The target is a ChlI/MoxR AAA lid domain-containing protein.

Target sequence: MAAVHLEEKVLDYVVELGFATREPTAYGMEDLEDLIEFGTSPRATIFLARTSRARAYVQGRDFVMPDDVKAMAPLVLRHRLRTTYEADARGIDADEIMRRVLAAVPAP

Starting nanobody sequence: EVQLVESGGGLVQPGRSLTLSCAASGFTISDYLMGWYRQAPGKQRELVAAILDDDTFYADSVKGRFTISRDNAKNSIYLQMNSLRPEDTALYYCAAHDIDTDRSYWGQGTQVTVSS

Backbone model:
């Protein structure tokens, strides 16, 4: 049993963030369809959950909050997605893409 | 035998820098949430900085001044402390946390004293 609890609704949020980078139109982000060449893999979900639990742990909690996921998602996921040439030409990097993803995907 | 050995503490003037080192043996640090904690006299021990994989975490009081790093080849973590203040005076501990269990390992500490 893990020392830091990750309840189902928060885990679903972690999964949905990864899905949103792969299927942005499913989350109403049609403008990102041309900016993301490769979204994050399902393995990124494992890493985001792990580091979100680490953030909760260092803050003295034994459970993950949605704010832990929001804080860690750009840091974990920005290296696990690939932007298109159009994104590069427009000066839109992975950090900006993650900002938009976080704004569009509802937290629990 | 699991061991964490801190080094690099000392007496320094305000505004100066120090680098703390923590060498681990008996386990591989890459599998753990590695952290630096400090405890001043009469206060509770507090987290200073932590590192897991490529992700770092800092107490608000040290952000922008302290940097944690890890060298997996040397099985060591470091804490670069810049712009030291008298309130940074404390015994600094290295710790390894297995976030999948409740197991933690702690070093003996290294003293940092910031004083004129």
């Amino acid at each position: 049993m893990a020392a830091v609890h990750l309840e189902e609704k928060v885990l679903d949020y972690v999964v949905e963030l990864g899905f949103a980078t792969r299927e942005p139109t499913a989350y109403g982000m049609e403008d990102l369809e041309d900016l993301i060449e490769f979204g994050t893999s399902p393995r990124a979900t494992i890493f985001l959950a792990r580091t979100s639990r680490a953030r909760a742990y260092v803050q003295g909690r034994d459970f993950v909050m949605p704010d832990d996921v929001k804080a860690m998602a750009p840091l974990v996921l920005r290296h696990r997605l690939r932007t298109t040439y159009e994104a590069d030409a427009r000066g839109i990097d992975a950090d900006e893409i993650m900002r938009r993803v976080l704004a569009a995907v509802p937290a629990p | 035998e699991v061991q964490l050995v801190e080094s690099g503490g000392g007496l320094v003037q305000p505004g100066r820098s120090l680098t703390l080192s923590c060498a681990a043996s008996g386990f591989t640090i890459s599998d753990y949430l590695m952290g630096w904690y400090r405890q001043a006299p009469g206060k509770q021990r507090e987290l200073v900085a932590a590192i897991l994989d490529d992700d770092t975490f800092y107490a608000d009081s040290v952000k922008g001044r302290f940097t944690i790093s890890r060298d997996n080849a040397k099985n060591s973590i470091y804490l670069q402390m810049n712009s030291l203040r008298p309130e940074d005076t404390a015994l600094y501990y290295c710790a390894a946390h297995d976030i999948d269990t409740d197991r933690s390992y702690w070093g003996q500490g290294t003293q940092v004293t910031v004083s004129s």

Every structure described here, and every gain, loss or lack of change in binding, is computed rather than measured.

## Design 1: Position 57

Mutating the binder's phenylalanine 57 to aspartate (numbering runs sequentially along each chain) is predicted to weaken binding. In the parent, meaning the best design so far, this CDR2 ring rests against the target's Ala54, Arg55, Val58 and Met72. The mutant has no reliable binding pose. A short, charged side chain is probably a poor match for this largely nonpolar patch, even with an arginine nearby.

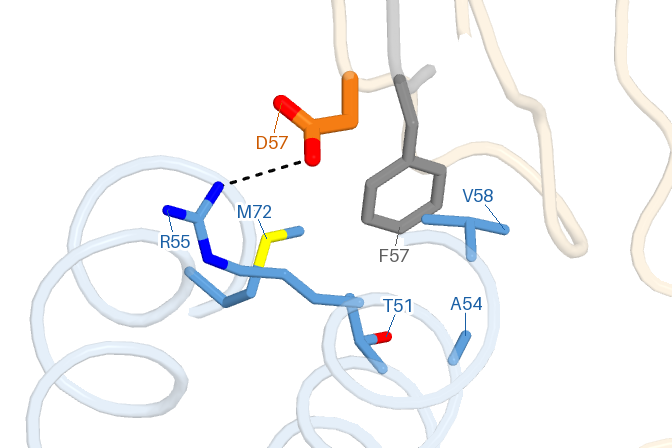
Phenylalanine 57 to aspartate, with the old side chain in gray, the new one in orange, and target residues including Ala54, Arg55, Val58 and Met72 in blue. In every panel, a dashed line is a polar contact in that particular model; the discussion ignores those that don't recur across predictions.

## Design 2: Positions 52 and 57

Changing leucine 52 to arginine and phenylalanine 57 to glutamine gives a design that underperforms the parent in silico. The binder's Leu52 normally lies against target Arg50 and Ala54, sharing the alanine with Phe57. Both mutations make this hydrophobic part of CDR2 more polar, which may be why the model cannot place the binder with confidence.

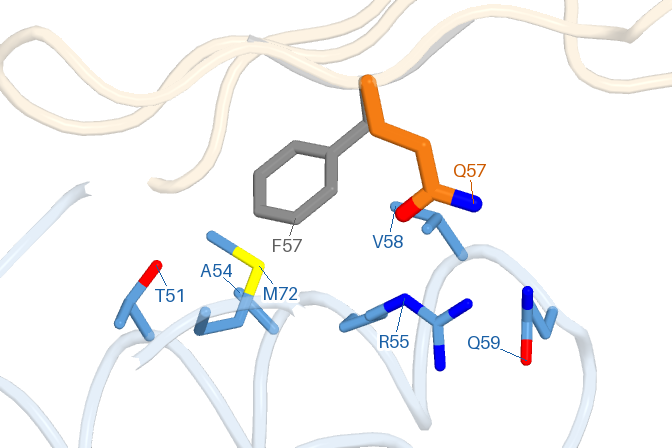
Phenylalanine 57 to glutamine, overlaid on the parent's pose beside target Ala54, Arg55, Val58 and Met72.

## Design 3: Positions 97 and 99

With histidine 97 to leucine and isoleucine 99 to leucine, both in CDR3, predicted binding is reduced. The parent's His97 packs against target Tyr57 and hydrogen-bonds to it, while Ile99 contacts target Arg50 and makes a backbone hydrogen bond to Arg53. Leucine cannot reproduce the histidine's hydrogen bond, but with two mutations and no dependable pose, the cause remains open.

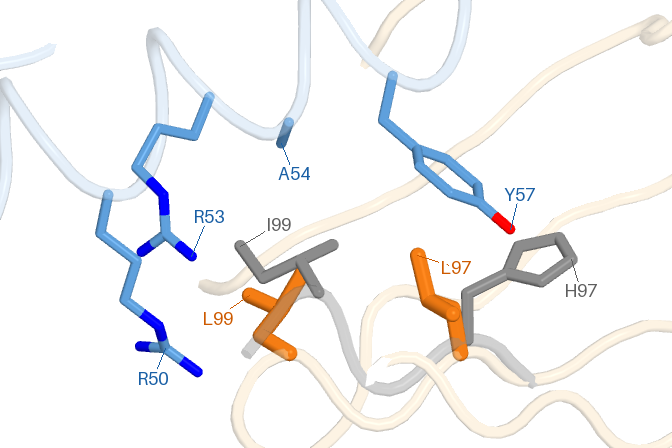
Histidine 97 to leucine and isoleucine 99 to leucine, overlaid on the parent's pose with target Arg50, Arg53, Ala54 and Tyr57.

## Design 4: Position 97

Histidine 97 to isoleucine is favored by the calculation. The new side chain still leans on target Tyr57, though without a hydrogen bond. Elsewhere, the binder's Ile99 gains contact with target Ala54 as Leu33 loses it, and the binder's Asp55 gives up a hydrogen bond to target Thr51. Nonpolar packing appears sufficient beside the tyrosine, although these exchanges do not clearly explain the gain. This design becomes the parent.

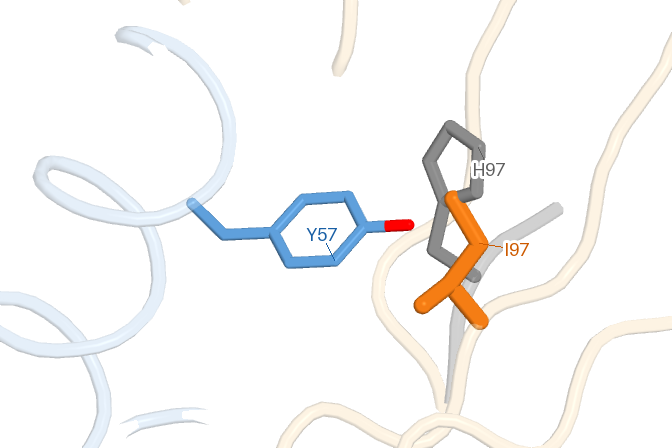
Histidine 97 to isoleucine, next to target Tyr57.

## Design 5: Positions 53 and 97

Aspartate 53 to tyrosine, combined with isoleucine 97 to methionine, is predicted to impair binding severely. The binder's Asp53 forms a salt bridge with target Arg50, which a neutral tyrosine cannot maintain. Methionine meanwhile replaces the branched side chain at target Tyr57 with a more flexible one. No trustworthy pose emerges, and the lost charge pair is a plausible cause that is not tested alone.

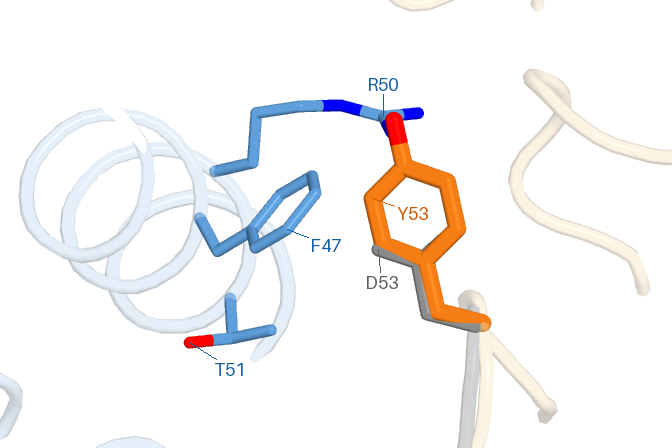
Aspartate 53 to tyrosine, overlaid on the parent's pose near target Phe47, Arg50 and Thr51.

## Design 6: Positions 30 and 52

The pairing of serine 30 to isoleucine with leucine 52 to arginine is strongly disfavored by the calculation. In the parent, Ser30 of CDR1 only grazes target Arg50, whereas Leu52 sits against target Arg50, Thr51 and Ala54. As in Design 2, the binder's placement becomes uncertain. A positive charge so near target Arg50 may be repelled, though both designs carry a second mutation that could contribute.

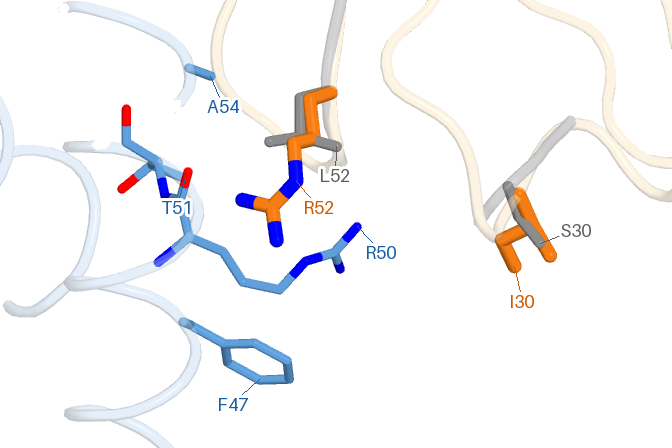
Serine 30 to isoleucine and leucine 52 to arginine, overlaid on the parent's pose with target Phe47, Arg50, Thr51 and Ala54.

## Design 7: Positions 55 and 99

Mutating aspartate 55 to histidine and isoleucine 99 to leucine is predicted to strengthen binding. His55 keeps the aspartate's contacts with target Thr51 and Met72 and also reaches Leu75 and Val76, nonpolar neighbors that probably suit a ring better than a carboxylate.

Leu99 covers target Arg53, Ala54 and Tyr57 as isoleucine does, but backbone hydrogen bonds with target Val4 and Arg53 give way to one with Ala3. The binder's Thr101 also pairs with the Ala3 backbone, and Leu33 regains target Ala54. Either mutation could account for the gain, and both pass into the new parent.

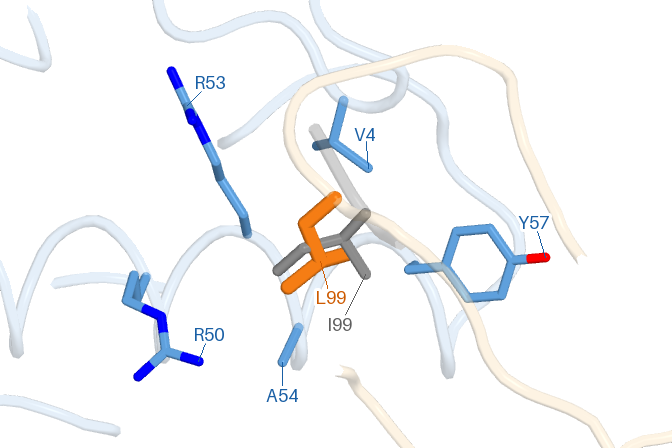
Isoleucine 99 to leucine, among target Val4, Arg50, Arg53, Ala54 and Tyr57.

## Design 8: Position 57

When phenylalanine 57 is changed to arginine, predicted binding is sharply reduced. The ring that covers target Ala54, Arg55, Val58 and Met72 is gone, and the model settles on no convincing arrangement. Arginine is long enough to reach this patch, but it probably covers it poorly and brings a like charge close to target Arg55.

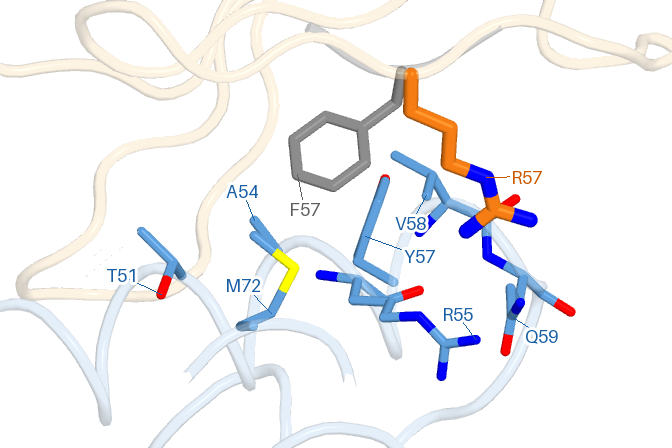
Phenylalanine 57 to arginine, overlaid on the parent's pose beside target Ala54, Arg55, Val58 and Met72.

## Design 9: Positions 57 and 99

A design with phenylalanine 57 to leucine and leucine 99 to isoleucine underperforms in silico by a wide margin. Its pose is too uncertain to show new contacts. Isoleucine at binder position 99 is compatible with a defined interface in earlier parents, so suspicion falls mainly on position 57. The patch around target Val58 and Met72 may need a broad, flat ring as well as hydrophobicity.

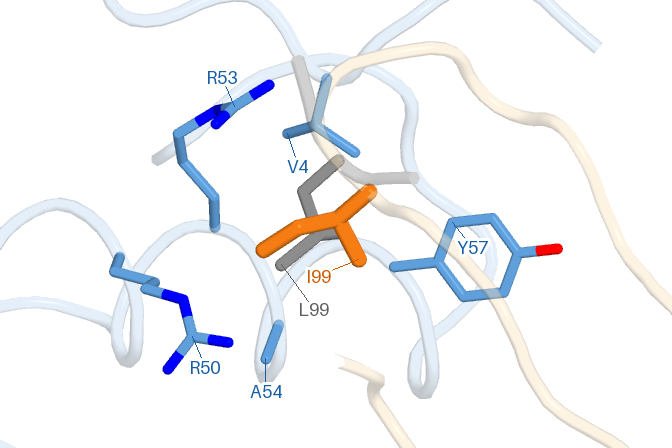
Leucine 99 to isoleucine, with target Val4, Arg50, Arg53, Ala54 and Tyr57.

## Design 10: Positions 50 and 97

Together, alanine 50 to tyrosine and isoleucine 97 to valine are predicted to weaken binding greatly. The binder's Ala50 just brushes target Val58, but a light contact need not mean there is room for a large ring. Tyrosine may crowd the interface, while valine shortens the side chain that meets target Tyr57. Without a credible pose, neither explanation can be confirmed.

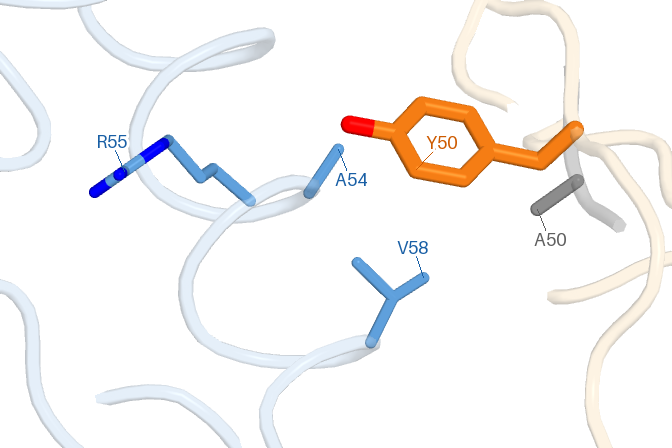
Alanine 50 to tyrosine, near target Ala54, Arg55 and Val58.

## Design 11: Positions 57 and 97

The calculation disfavors phenylalanine 57 to tyrosine combined with isoleucine 97 to glycine. The binder's new tyrosine preserves the phenylalanine's contacts and adds a hydrogen bond to the backbone of target Thr51, while Gly97 hardly reaches the target's Tyr57. The binder's Leu33 gains target Val58 and Leu99 gains a backbone bond with target Val4, but Leu52 loses target Thr51. The missing side chain at position 97 may outweigh the additions, although the tyrosine could carry a cost too.

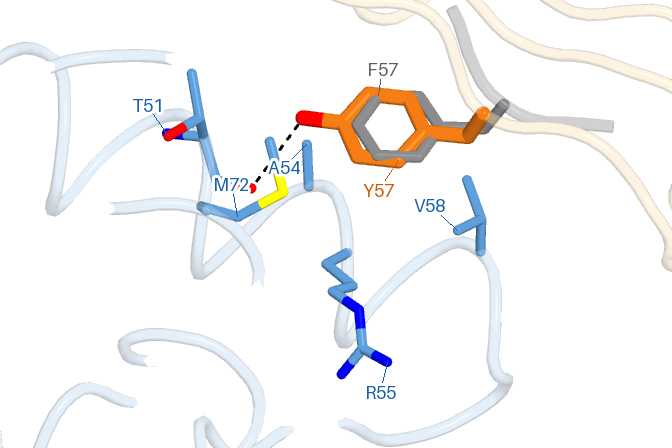
Phenylalanine 57 to tyrosine, with target Thr51, Ala54, Arg55, Val58 and Met72.

## Design 12: Position 97

Isoleucine 97 to phenylalanine is predicted to impair binding. The ring still meets target Tyr57, and the binder's Asp102 picks up a contact with target Ala3. However, Leu99 loses its packing against that tyrosine, Leu52 leaves target Ala54, and Thr101 loses its backbone bond with target Ala3. The larger side chain seems to keep its own contact at the expense of others.

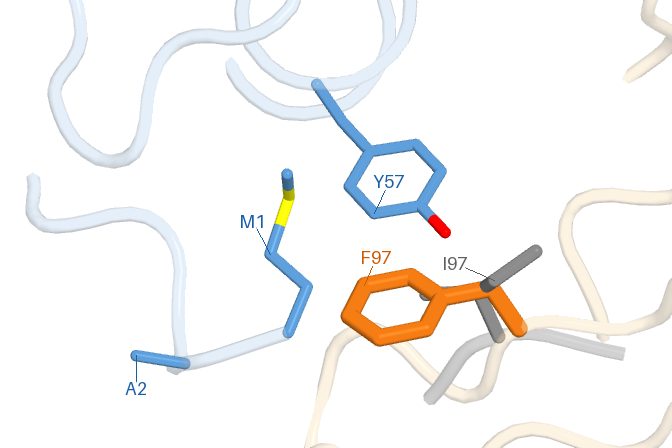
Isoleucine 97 to phenylalanine, beside target Met1, Ala2 and Tyr57.

## Design 13: Position 57

With phenylalanine 57 to proline, predicted binding is greatly reduced. No well-defined complex results. Proline offers little surface to replace the ring on target Ala54, Arg55, Val58 and Met72. It also restricts the backbone and lacks an amide hydrogen, so it may distort CDR2.

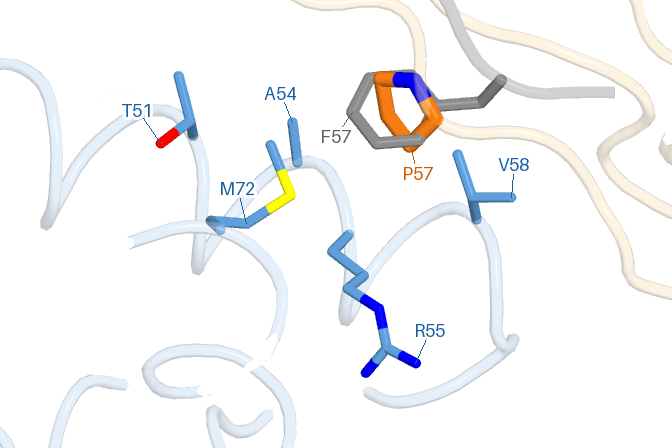
Phenylalanine 57 to proline, with target Thr51, Ala54, Arg55, Val58 and Met72.

## Design 14: Position 55

Histidine 55 to glycine leaves predicted binding essentially unchanged. Glycine only skims target Thr51 and Met72 and no longer reaches Leu75 or Val76, and the binder's Leu52 also loses Thr51. In return, the binder's Ser30 makes a backbone hydrogen bond to target Arg50, and its Asp54 forms a salt bridge with target Arg80. These gains may offset the losses, or the histidine's packing may simply contribute little. The parent keeps His55.

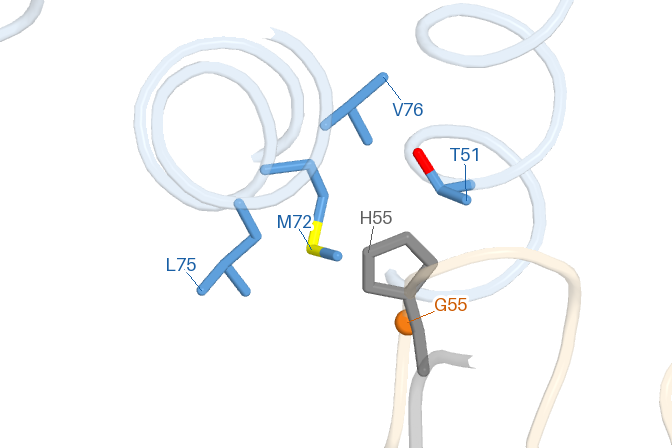
Histidine 55 to glycine, near target Thr51, Met72, Leu75 and Val76.

## Design 15: Positions 97 and 102

Carrying isoleucine 97 to histidine and aspartate 102 to glycine, this design outperforms the parent in silico. His97 recovers its hydrogen bond to target Tyr57 while packing against it. Gly102, like the aspartate, makes only glancing contact with the target's N-terminus. The binder's Leu99 gains a backbone bond with target Val4 as Thr101 loses its bond with target Ala3.

Design 4 favors the opposite exchange at position 97, so either the glycine supplies the benefit, perhaps by letting CDR3 adjust, or histidine's value depends on its surroundings. Both mutations are carried forward.

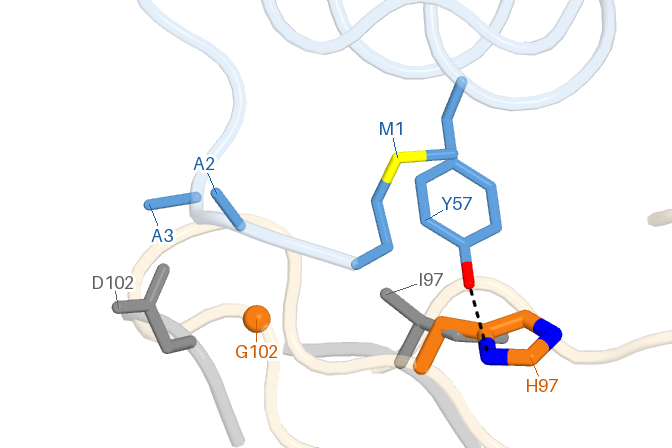
Isoleucine 97 to histidine and aspartate 102 to glycine, with target Met1, Ala2, Ala3 and Tyr57.

## Design 16: Position 99

Leucine 99 to valine is predicted to weaken binding. Valine retains the backbone bond with target Val4 and still touches Arg53, but it loses the hydrogen bond to that arginine and the packing against target Ala54 and Tyr57. A new backbone hydrogen bond from the binder's Asp31 to target Arg50 apparently does not compensate. Valine is probably too short to span this site, and Leu99 stays.

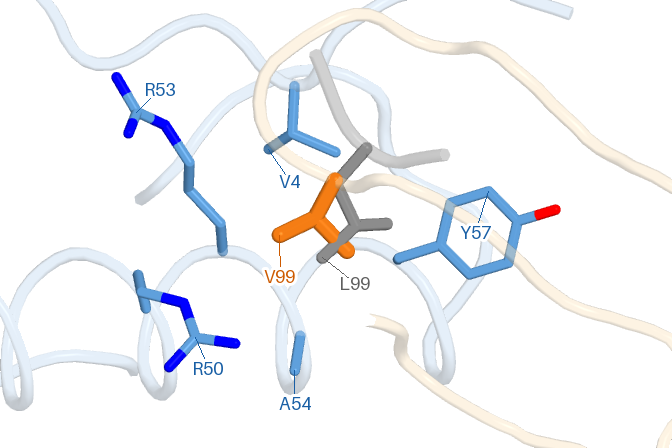
Leucine 99 to valine, among target Val4, Arg50, Arg53, Ala54 and Tyr57.

## What the predictions favor

The best overall is Design 15: EVQLVESGGGLVQPGRSLTLSCAASGFTISDYLMGWYRQAPGKQRELVAAILDDHTFYADSVKGRFTISRDNAKNSIYLQMNSLRPEDTALYYCAAHDLDTGRSYWGQGTQVTVSS

It differs from the start by aspartate 55 to histidine, isoleucine 99 to leucine and aspartate 102 to glycine. Its predicted binding is greatly improved over the start, and its interface is modelled with moderate confidence.

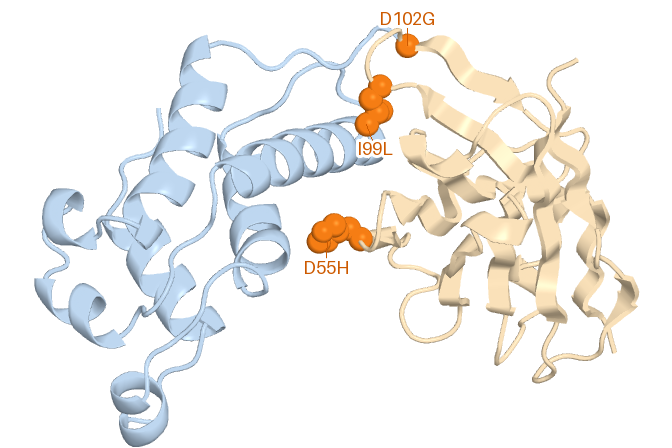
The whole final complex, with the target in pale blue, the binder in pale orange and the side chains that differ from the start as orange spheres.

The predictions favor a binder that covers the target's helical surface around Ala54, Tyr57 and Val58 with nonpolar side chains. The clearest preference is for an aromatic ring at binder position 57, with phenylalanine supported by Leu33, Leu47 and Leu52. Around this core, the binder's acidic Asp53 and Asp100 pair with target Arg50 and Arg53, respectively.

In CDR3, the calculations favor leucine's reach at position 99, whose backbone also pairs with the target's N-terminal segment. Position 97 suits histidine or isoleucine, depending on context. Glycine at 102 is favored in combination with His97, while position 55 in CDR2 accepts histidine and glycine about equally.

The predictions argue against replacing the binder's Phe57 with a nonaromatic residue, enlarging position 97 to phenylalanine or shortening position 99 to valine. Less directly, since the evidence comes from paired mutations, they also discourage a positive charge at binder position 52, a bulky ring at 50 and loss of the acid at 53.